Nanobody substitutions against a translation initiation inhibitor

Target, a translation initiation inhibitor from the Terrabacteria group: MSTVTHLNPPELHSSPAYSQATVAEAGRTLYIGGQNGTDRDGVITGGIAEQTAQALRNVLTLLAAAGAGPEHVARLNVYLAAHVDPAEAYAATGPVWGPHPTAVTVLRVAGLGRPEALVEIEATAALG

Starting nanobody (VHH): EVQLVESGGGLVQAGGSLRLSCVASGITISNNVMAWYRQPPGNERDWVATIYKSKTYYADSVKGRFTVSRDNAKNTLYLQMNSLEPEDTATYYCWDLFNEIWGQGTLVTVSS

Modelled complex:
Amino acid sequence: MSTVTHLNPPELHSSPAYSQATVAEAGRTLYIGGQNGTDRDGVITGGIAEQTAQALRNVLTLLAAAGAGPEHVARLNVYLAAHVDPAEAYAATGPVWGPHPTAVTVLRVAGLGRPEALVEIEATAALG
Amino acid sequence: EVQLVESGGGLVQAGGSLRLSCVASGITISNNVMAWYRQPPGNERDWVATIYKSKTYYADSVKGRFTVSRDNAKNTLYLQMNSLEPEDTATYYCWDLFNEIWGQGTLVTVSS
């Protein structure tokens, strides 16, 4: 049973990369804190493509710990370091995230909490 | 004024090959993120492959069988599909990240 309904009114532009809005069903909500491209030891390596892929794997790990998958995600927020190529970050998401568009915001920010971080991703999921 | 037009779909037997084309007009596809998606009958669109600069990415279900490429001189994106399976039956769409536009799709039917 889906816990997230996707709203894409025809009056608005459509995109495979995201949904214009989502409606989460009432129930338990999972708030996933911002994930950097950290490995199990907390080390960040690689450029924006590698860090984006790792940050998303960390989101998937947290979803799985709650018995959920990417289809339960109602909201993603993506924060990129100021000089990052956003297109390269986006291109790297397919192998990891797959066909799970949701409501998303992407920002370039002046800095992230860790100086080596190029990306941070937080998510909100509806568990039902 | 801005269009992506897919072609090359058709009926093919399992194990066969097809090459899909996506011709862009009104925009240039060089240095863009271009992708192929597919929509199986009665299902949502699934990501298939992405190309950006010299890098390519593939869904696990098609890796090793499909190859995305582009010809910048012809402003055309390609998807070479080999070793086709009935599960590959879908309408295939090209997608352009920067202009956020879809093509109209081309139907691929793989018979067993």
């Amino acid at each position: 049973m889906s816990t997230v309904t996707h709203l894409n009114p025809p009056e608005l532009h459509s995109s495979p990369a995201y949904s214009q809005a989502t409606v989460a069903e009432a129930g338990r909500t999972l708030y996933i804190g911002g994930q950097n491209g950290t490995d199990r030891d907390g080390v960040i390596t690689g450029g924006i493509a590698e860090q984006t892929a790792q940050a998303l794997r960390n989101v998937l790990t947290l979803l799985a710990a709650a018995g959920a998958g990417p289809e339960h995600v109602a909201r993603l927020n993506v924060y990129l370091a100021a000089h990052v190529d956003p297109a390269e970050a986006y291109a790297a998401t397919g192998p990891v995230w797959g066909p799970h568009p949701t409501a998303v915001t992407v920002l370039r920010v002046a800095g992230l909490g860790r100086p080596e971080a190029l990306v941070e991703i937080e998510a909100t999921a509806a568990l039902g | 004024e801005v269009q992506l037009v897919e072609s090359g779909g058709g009926l093919v037997q399992a194990g066969g090959s097809l090459r899909l084309s996506c011709v862009a007009s009104g925009i240039t596809i060089s240095n863009n993120v271009m992708a192929w998606y597919r929509q199986p009958p009665g299902n949502e669109r699934d990501w298939v492959a992405t190309i950006y600069k010299s890098k390519t990415y593939y869904a696990d279900s098609v890796k090793g069988r499909f190859t995305v490429s582009r010809d910048n001189a012809k402003n055309t994106l390609y998807l070479q599909m080999n070793s086709l399976e009935p599960e590959d039956t879908a309408t295939y769409y090209c997608w352009d990240l920067f202009n956020e536009i879809w093509g109209q799709g081309t139907l691929v039917t793989v018979s067993s």

The site centred on a target helix whose Ala87, Tyr90, Ala91, Ala92, Gly94 and Pro95 offered a largely nonpolar surface, with the acidic Asp85 and Glu88 at one end. All three binder CDRs met this region, while CDR3 and framework residues also reached a target loop bearing His13, Ser15, Pro16 and Tyr18. Numbering is sequential along each chain and follows no antibody scheme. All structures were models, and all effects on binding were predicted rather than measured. Each round began from the best design so far, called the template.

Round 1. Changing tyrosine 57 to histidine in CDR2 lowered predicted affinity, and the starting design remained the template. Tyr57 had rested against target Ala91, Ala92 and Pro95, whereas the variant could not be placed reliably. The smaller, more polar ring was probably a poorer cover for this nonpolar patch.

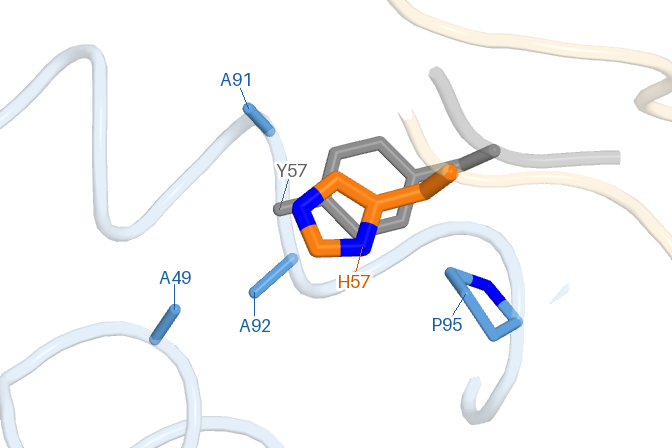
Tyrosine 57 to histidine, with the old side chain gray, the new one orange, and target Ala49, Ala91, Ala92 and Pro95 blue. These views use one predicted model apiece and draw its polar contacts as dashes; the text goes by what most predictions agree on, which may be fewer bonds.

Round 2. Asparagine 31 to serine in CDR1 was combined with leucine 97 to tyrosine in CDR3. The pair ranked higher and became the template. Neither residue at position 31 held a steady contact with the target, and Tyr97 lay against target Ala87 and Tyr90, as leucine had. An aromatic ring may suit that surface, but the gain could not be assigned to either substitution.

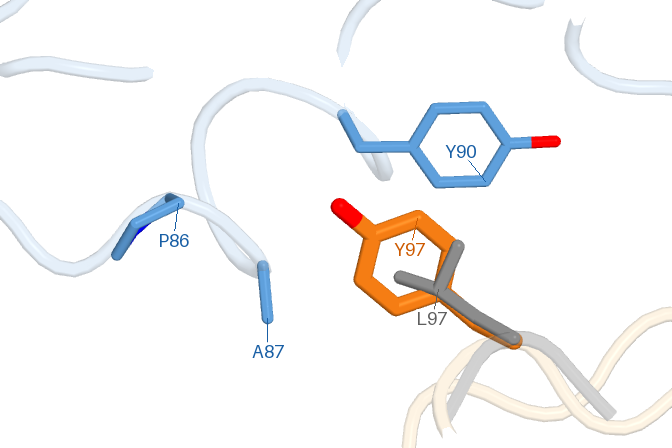
Leucine 97 to tyrosine, beside target Pro86, Ala87 and Tyr90.

Round 3. Tyrosine 52 to isoleucine, in CDR2, scored far below the template and was dropped. Tyr52 had hydrogen-bonded to target Asp85 while pressing against Asp85, Ala87 and Glu88. The variant gave no dependable binding geometry, plausibly because a short, branched hydrocarbon supplies neither the ring's reach nor its hydroxyl.

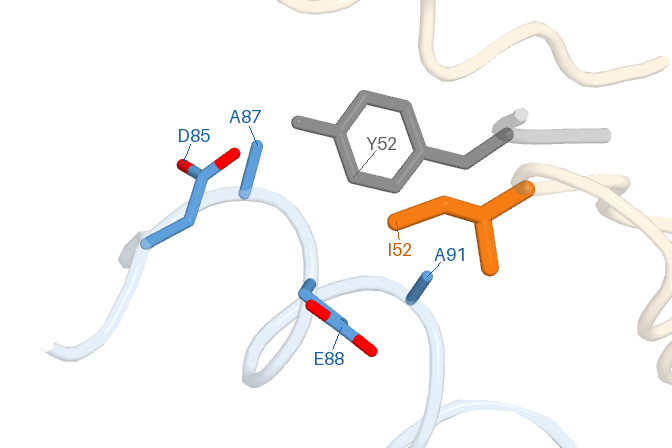
Tyrosine 52 to isoleucine, with target Asp85, Ala87, Glu88 and Ala91.

Round 4. In CDR1, valine 33 to aspartate was predicted to weaken binding greatly and was not kept. Val33 had sat against target Ala87 and Tyr90, and with aspartate the modelled complex was uncertain. The likely cost was burying a charge on a nonpolar surface.

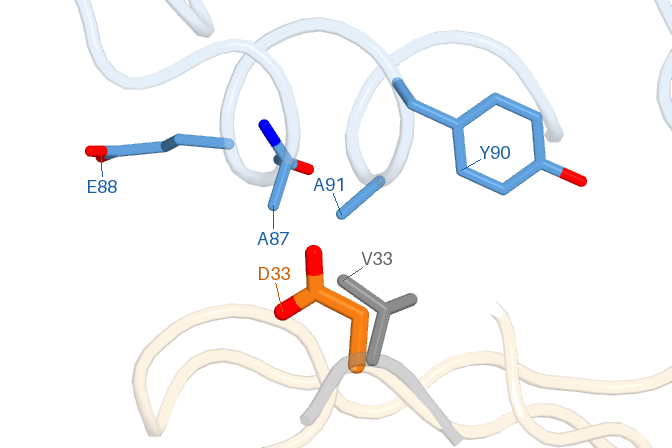
Valine 33 to aspartate, laid onto the template's pose near target Ala87, Glu88, Tyr90 and Ala91.

Round 5. Tyrosine 97 to tryptophan left predicted affinity about the same, so Tyr97 stayed. The larger ring kept the contacts with target Ala87 and Tyr90 and extended to Pro86. This CDR3 position appeared to have room for extra bulk without profiting from it.

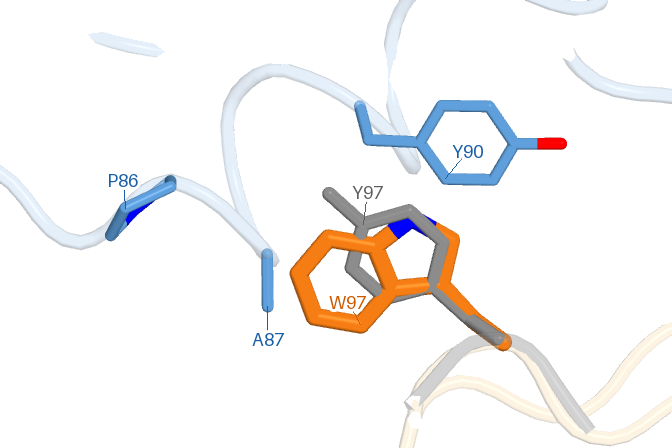
Tyrosine 97 to tryptophan, next to target Pro86, Ala87 and Tyr90.

Round 6. Tyrosine 52 to tryptophan underperformed badly in silico and was discarded. Tyrosine's fit against target Asp85, Ala87 and Glu88 gave way to an unreliable model. Aromatic character alone seemed insufficient, perhaps because the indole is bulkier and holds its hydrogen-bond donor in a different place.

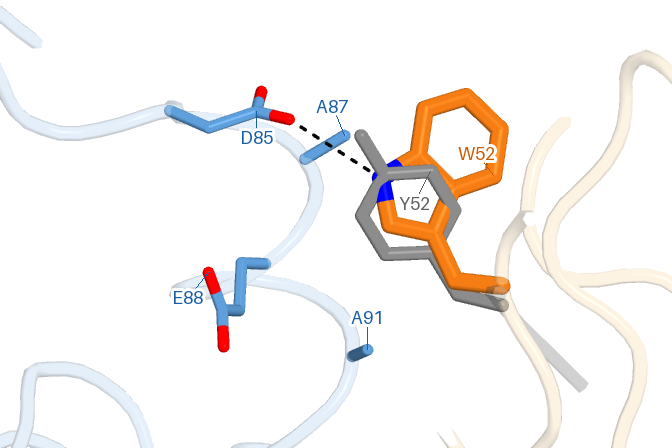
Tyrosine 52 to tryptophan, among target Asp85, Ala87, Glu88 and Ala91.

Round 7. Valine 33 to leucine ranked far higher and was carried forward. Leu33 retained the contacts with target Ala87 and Tyr90 and also reached Ala91, suggesting that the longer side chain filled space left over the small alanines. Elsewhere, binder Glu100 exchanged a hydrogen bond to target Tyr18 for one to Ser15, and binder Lys55 lost its salt bridge to target Glu88.

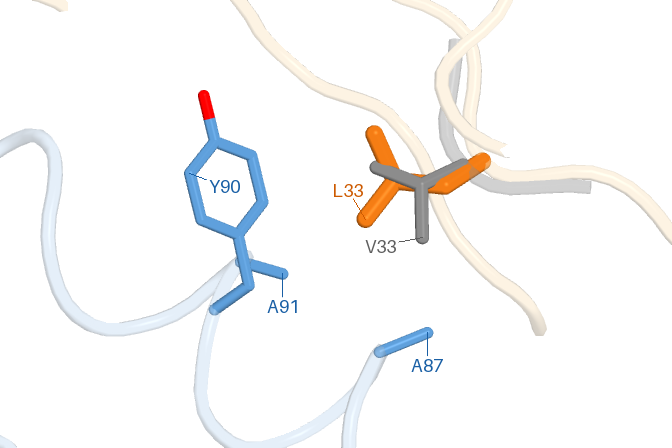
Valine 33 to leucine, with target Ala87, Tyr90 and Ala91.

Round 8. Phenylalanine 98 to tryptophan, in CDR3, scored below the template, which was retained. Phe98 had touched target Ala87, and tryptophan added Pro86. Binder Tyr37 gained a hydrogen bond to target Tyr90, and binder Asp46 and Trp95 met target Pro99 and Ala17, respectively. However, binder Tyr57 left target Ala92, and binder Glu100 lost its bond to target Ser15. The larger ring may have shifted the whole interface, with new contacts failing to repay those disturbed.

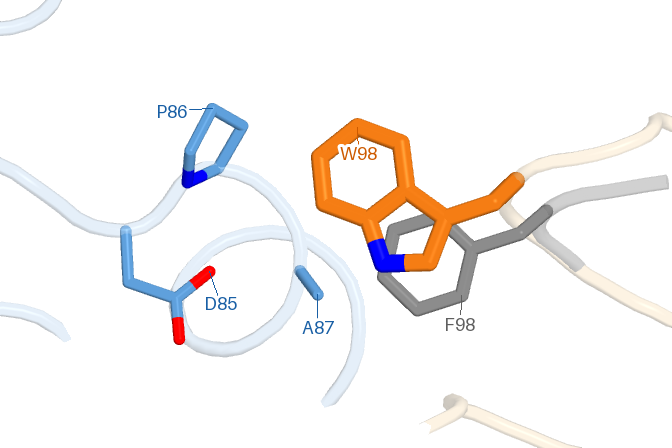
Phenylalanine 98 to tryptophan, near target Asp85, Pro86 and Ala87.

Round 9. Predicted affinity was far lower with leucine 33 to tyrosine, so leucine stayed. Both side chains contacted target Ala87, Tyr90 and Ala91. Binder Lys55 regained its salt bridge to target Glu88, while binder Glu100 lost its bond to target Ser15. These changes did not explain so large a drop, though the rigid ring may have crowded the helix.

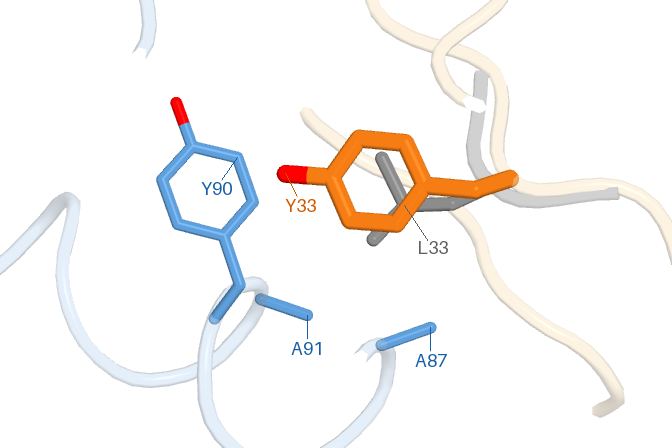
Leucine 33 to tyrosine, beside target Ala87, Tyr90 and Ala91.

Round 10. Leucine 33 to isoleucine, together with tyrosine 52 to phenylalanine, ranked far lower, and neither was kept. The original residues had shared the surface around target Ala87, but the variant had no trustworthy placement. Phenylalanine lacks the hydroxyl for bonding to target Asp85, and isoleucine branches closer to the backbone than leucine. Either change, or both, could have been responsible.

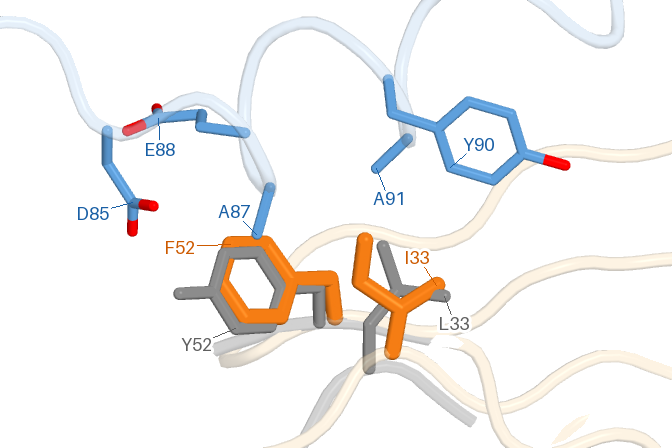
Leucine 33 to isoleucine and tyrosine 52 to phenylalanine, with target Asp85, Ala87, Glu88, Tyr90 and Ala91.

Round 11. The CDR3 pair of tyrosine 97 to leucine and glutamate 100 to glycine ranked about level with the template, which stood. Leu97 still met target Ala87 and Tyr90. Gly100 gave up the hydrogen bonds to target His13 and Ser15 and only grazed His13. Those bonds seemed to contribute little, unless the two substitutions offset each other.

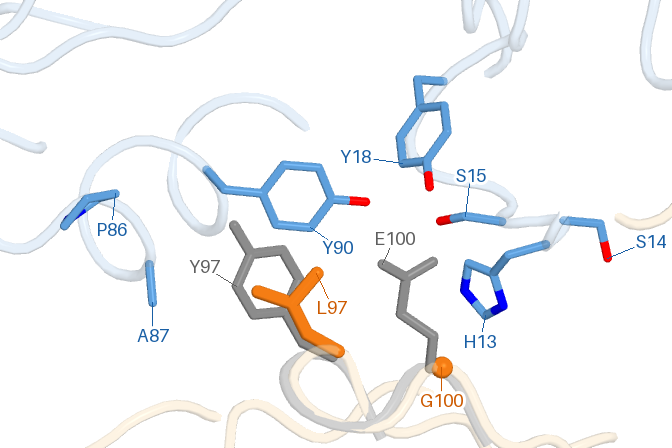
Tyrosine 97 to leucine and glutamate 100 to glycine, with target His13, Ser15, Ala87, Tyr90 and their neighbours.

Round 12. Tyrosine 52 to leucine was predicted to weaken binding and was set aside. Leucine stayed against target Ala87 and Glu88 but lost Asp85, which also lost its salt bridge to binder Lys53. Binder Tyr57 parted from target Ala92, and binder Glu100 switched from target Ser15 to Tyr18. A new hydrogen bond from binder Tyr37 to target Tyr90, and contact between binder Trp95 and target Ala17, apparently did not compensate.

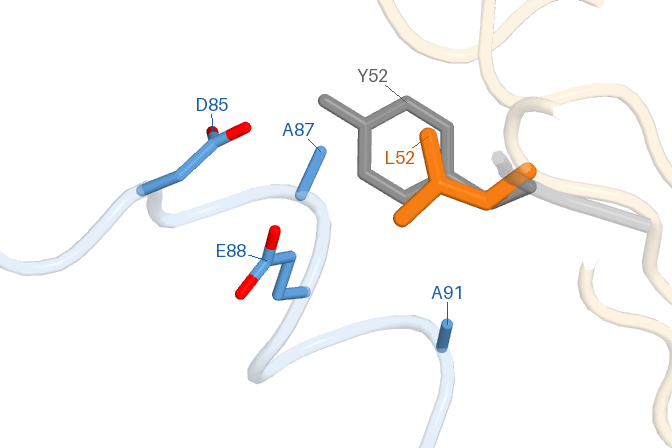
Tyrosine 52 to leucine, next to target Asp85, Ala87, Glu88 and Ala91.

Round 13. With tyrosine 52 to glutamate and lysine 53 to proline, the design scored far below the template and was dropped. Both original residues had bonded to target Asp85, and no convincing complex emerged without them. Glutamate may have been repelled by the acidic patch, while proline removed a positive charge and could have distorted CDR2. Their effects could not be separated.

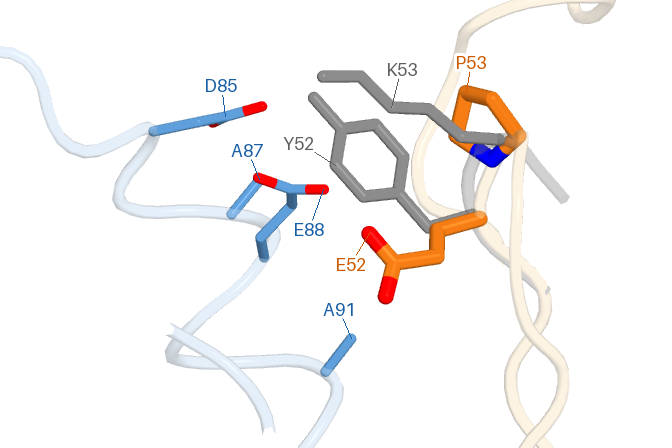
Tyrosine 52 to glutamate and lysine 53 to proline, laid onto the template's pose by target Asp85, Ala87, Glu88 and Ala91.

Round 14. Tyrosine 52 to methionine lowered predicted affinity sharply, leaving the template unchanged. Like leucine, methionine touched target Ala87 and Glu88 but not Asp85, and the salt bridge from binder Lys53 to Asp85 again disappeared. This supported a role for Asp85 as an anchor, although the contacts did not establish why methionine fared worse than leucine.

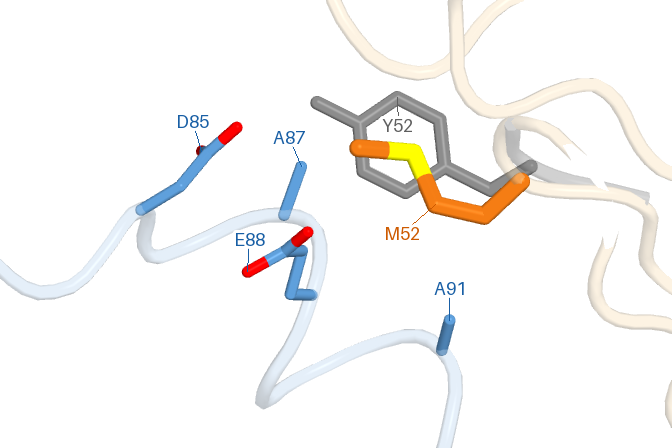
Tyrosine 52 to methionine, with target Asp85, Ala87, Glu88 and Ala91.

Round 15. Tyrosine 57 to arginine plus glutamate 100 to arginine underperformed by a wide margin in silico and was not adopted. Tyr57 had covered target Ala91, Ala92 and Pro95, and Glu100 had bonded to target His13 and Ser15. The variant's position on the target was unresolved. A charge over the nonpolar helix, or a bulky charge reversal beside the loop, might have caused the loss.

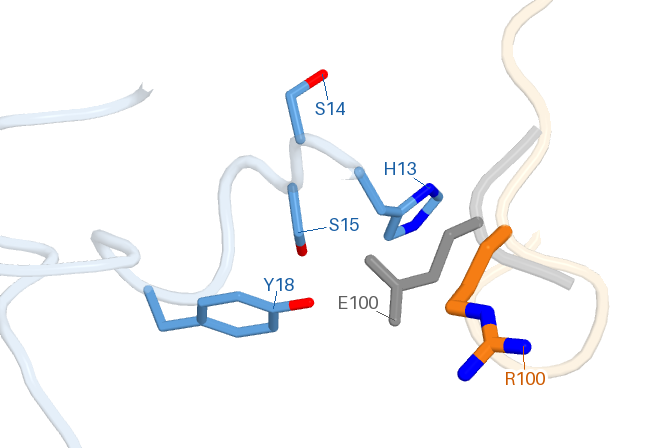
Glutamate 100 to arginine, laid onto the template's pose near target His13, Ser14, Ser15 and Tyr18.

Round 16. Lysine 55 to arginine, in CDR2, was predicted to strengthen binding and was kept. In the template, Lys55 formed a salt bridge with target Glu50 on another helix. Arginine preserved it and added contact with target Ala49, while binder Lys53 settled against target Glu88. The longer side chain and broad guanidinium group probably allowed closer packing with the same charge.

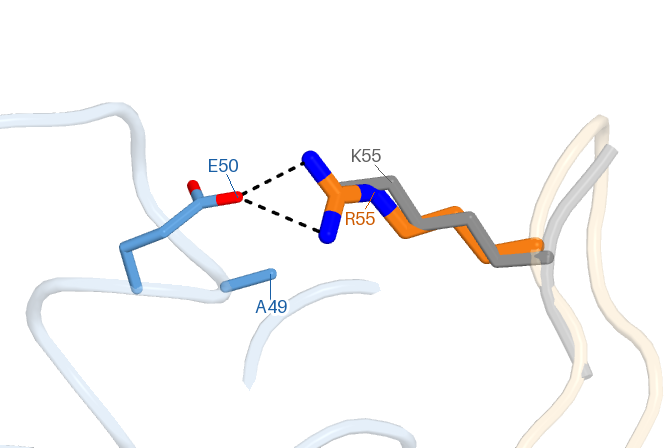
Lysine 55 to arginine, beside target Ala49 and Glu50.

The round 16 design was the best overall. It carried Ser31, Leu33, Arg55 and Tyr97, ranked far above the start, and had a confidently modelled interface.

Final sequence: EVQLVESGGGLVQAGGSLRLSCVASGITISSNLMAWYRQPPGNERDWVATIYKSRTYYADSVKGRFTVSRDNAKNTLYLQMNSLEPEDTATYYCWDYFNEIWGQGTLVTVSS

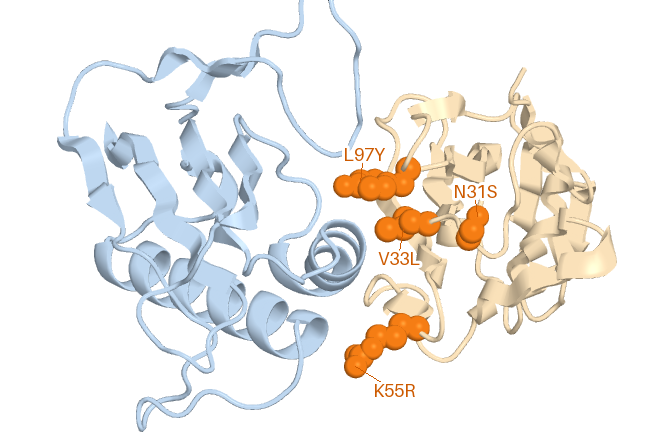
The final complex, with the target pale blue, the binder pale orange, and the side chains that differ from the start as orange spheres.

The predictions favored a binder that covers the target's alanine-rich helix with closely fitting hydrophobic side chains and pairs with the acids around it. Binder position 33 did best with leucine over target Ala87, Tyr90 and Ala91. Position 52 called for tyrosine, probably for both its shape and its hydrogen bond to target Asp85, and every variant that replaced it ranked lower. Tyrosine was also preferred at position 57, over target Ala91, Ala92 and Pro95. Positive residues suited the acidic edges, with binder Lys53 at target Asp85 and Glu88, and binder Arg55 at target Glu50.

In CDR3, position 97 appeared to accept several large hydrophobic side chains, and Glu100 seemed dispensable, though only a paired substitution suggested this. The predictions argued against aspartate or tyrosine at binder position 33, histidine at 57, tryptophan at 98, and changes that let go of target Asp85.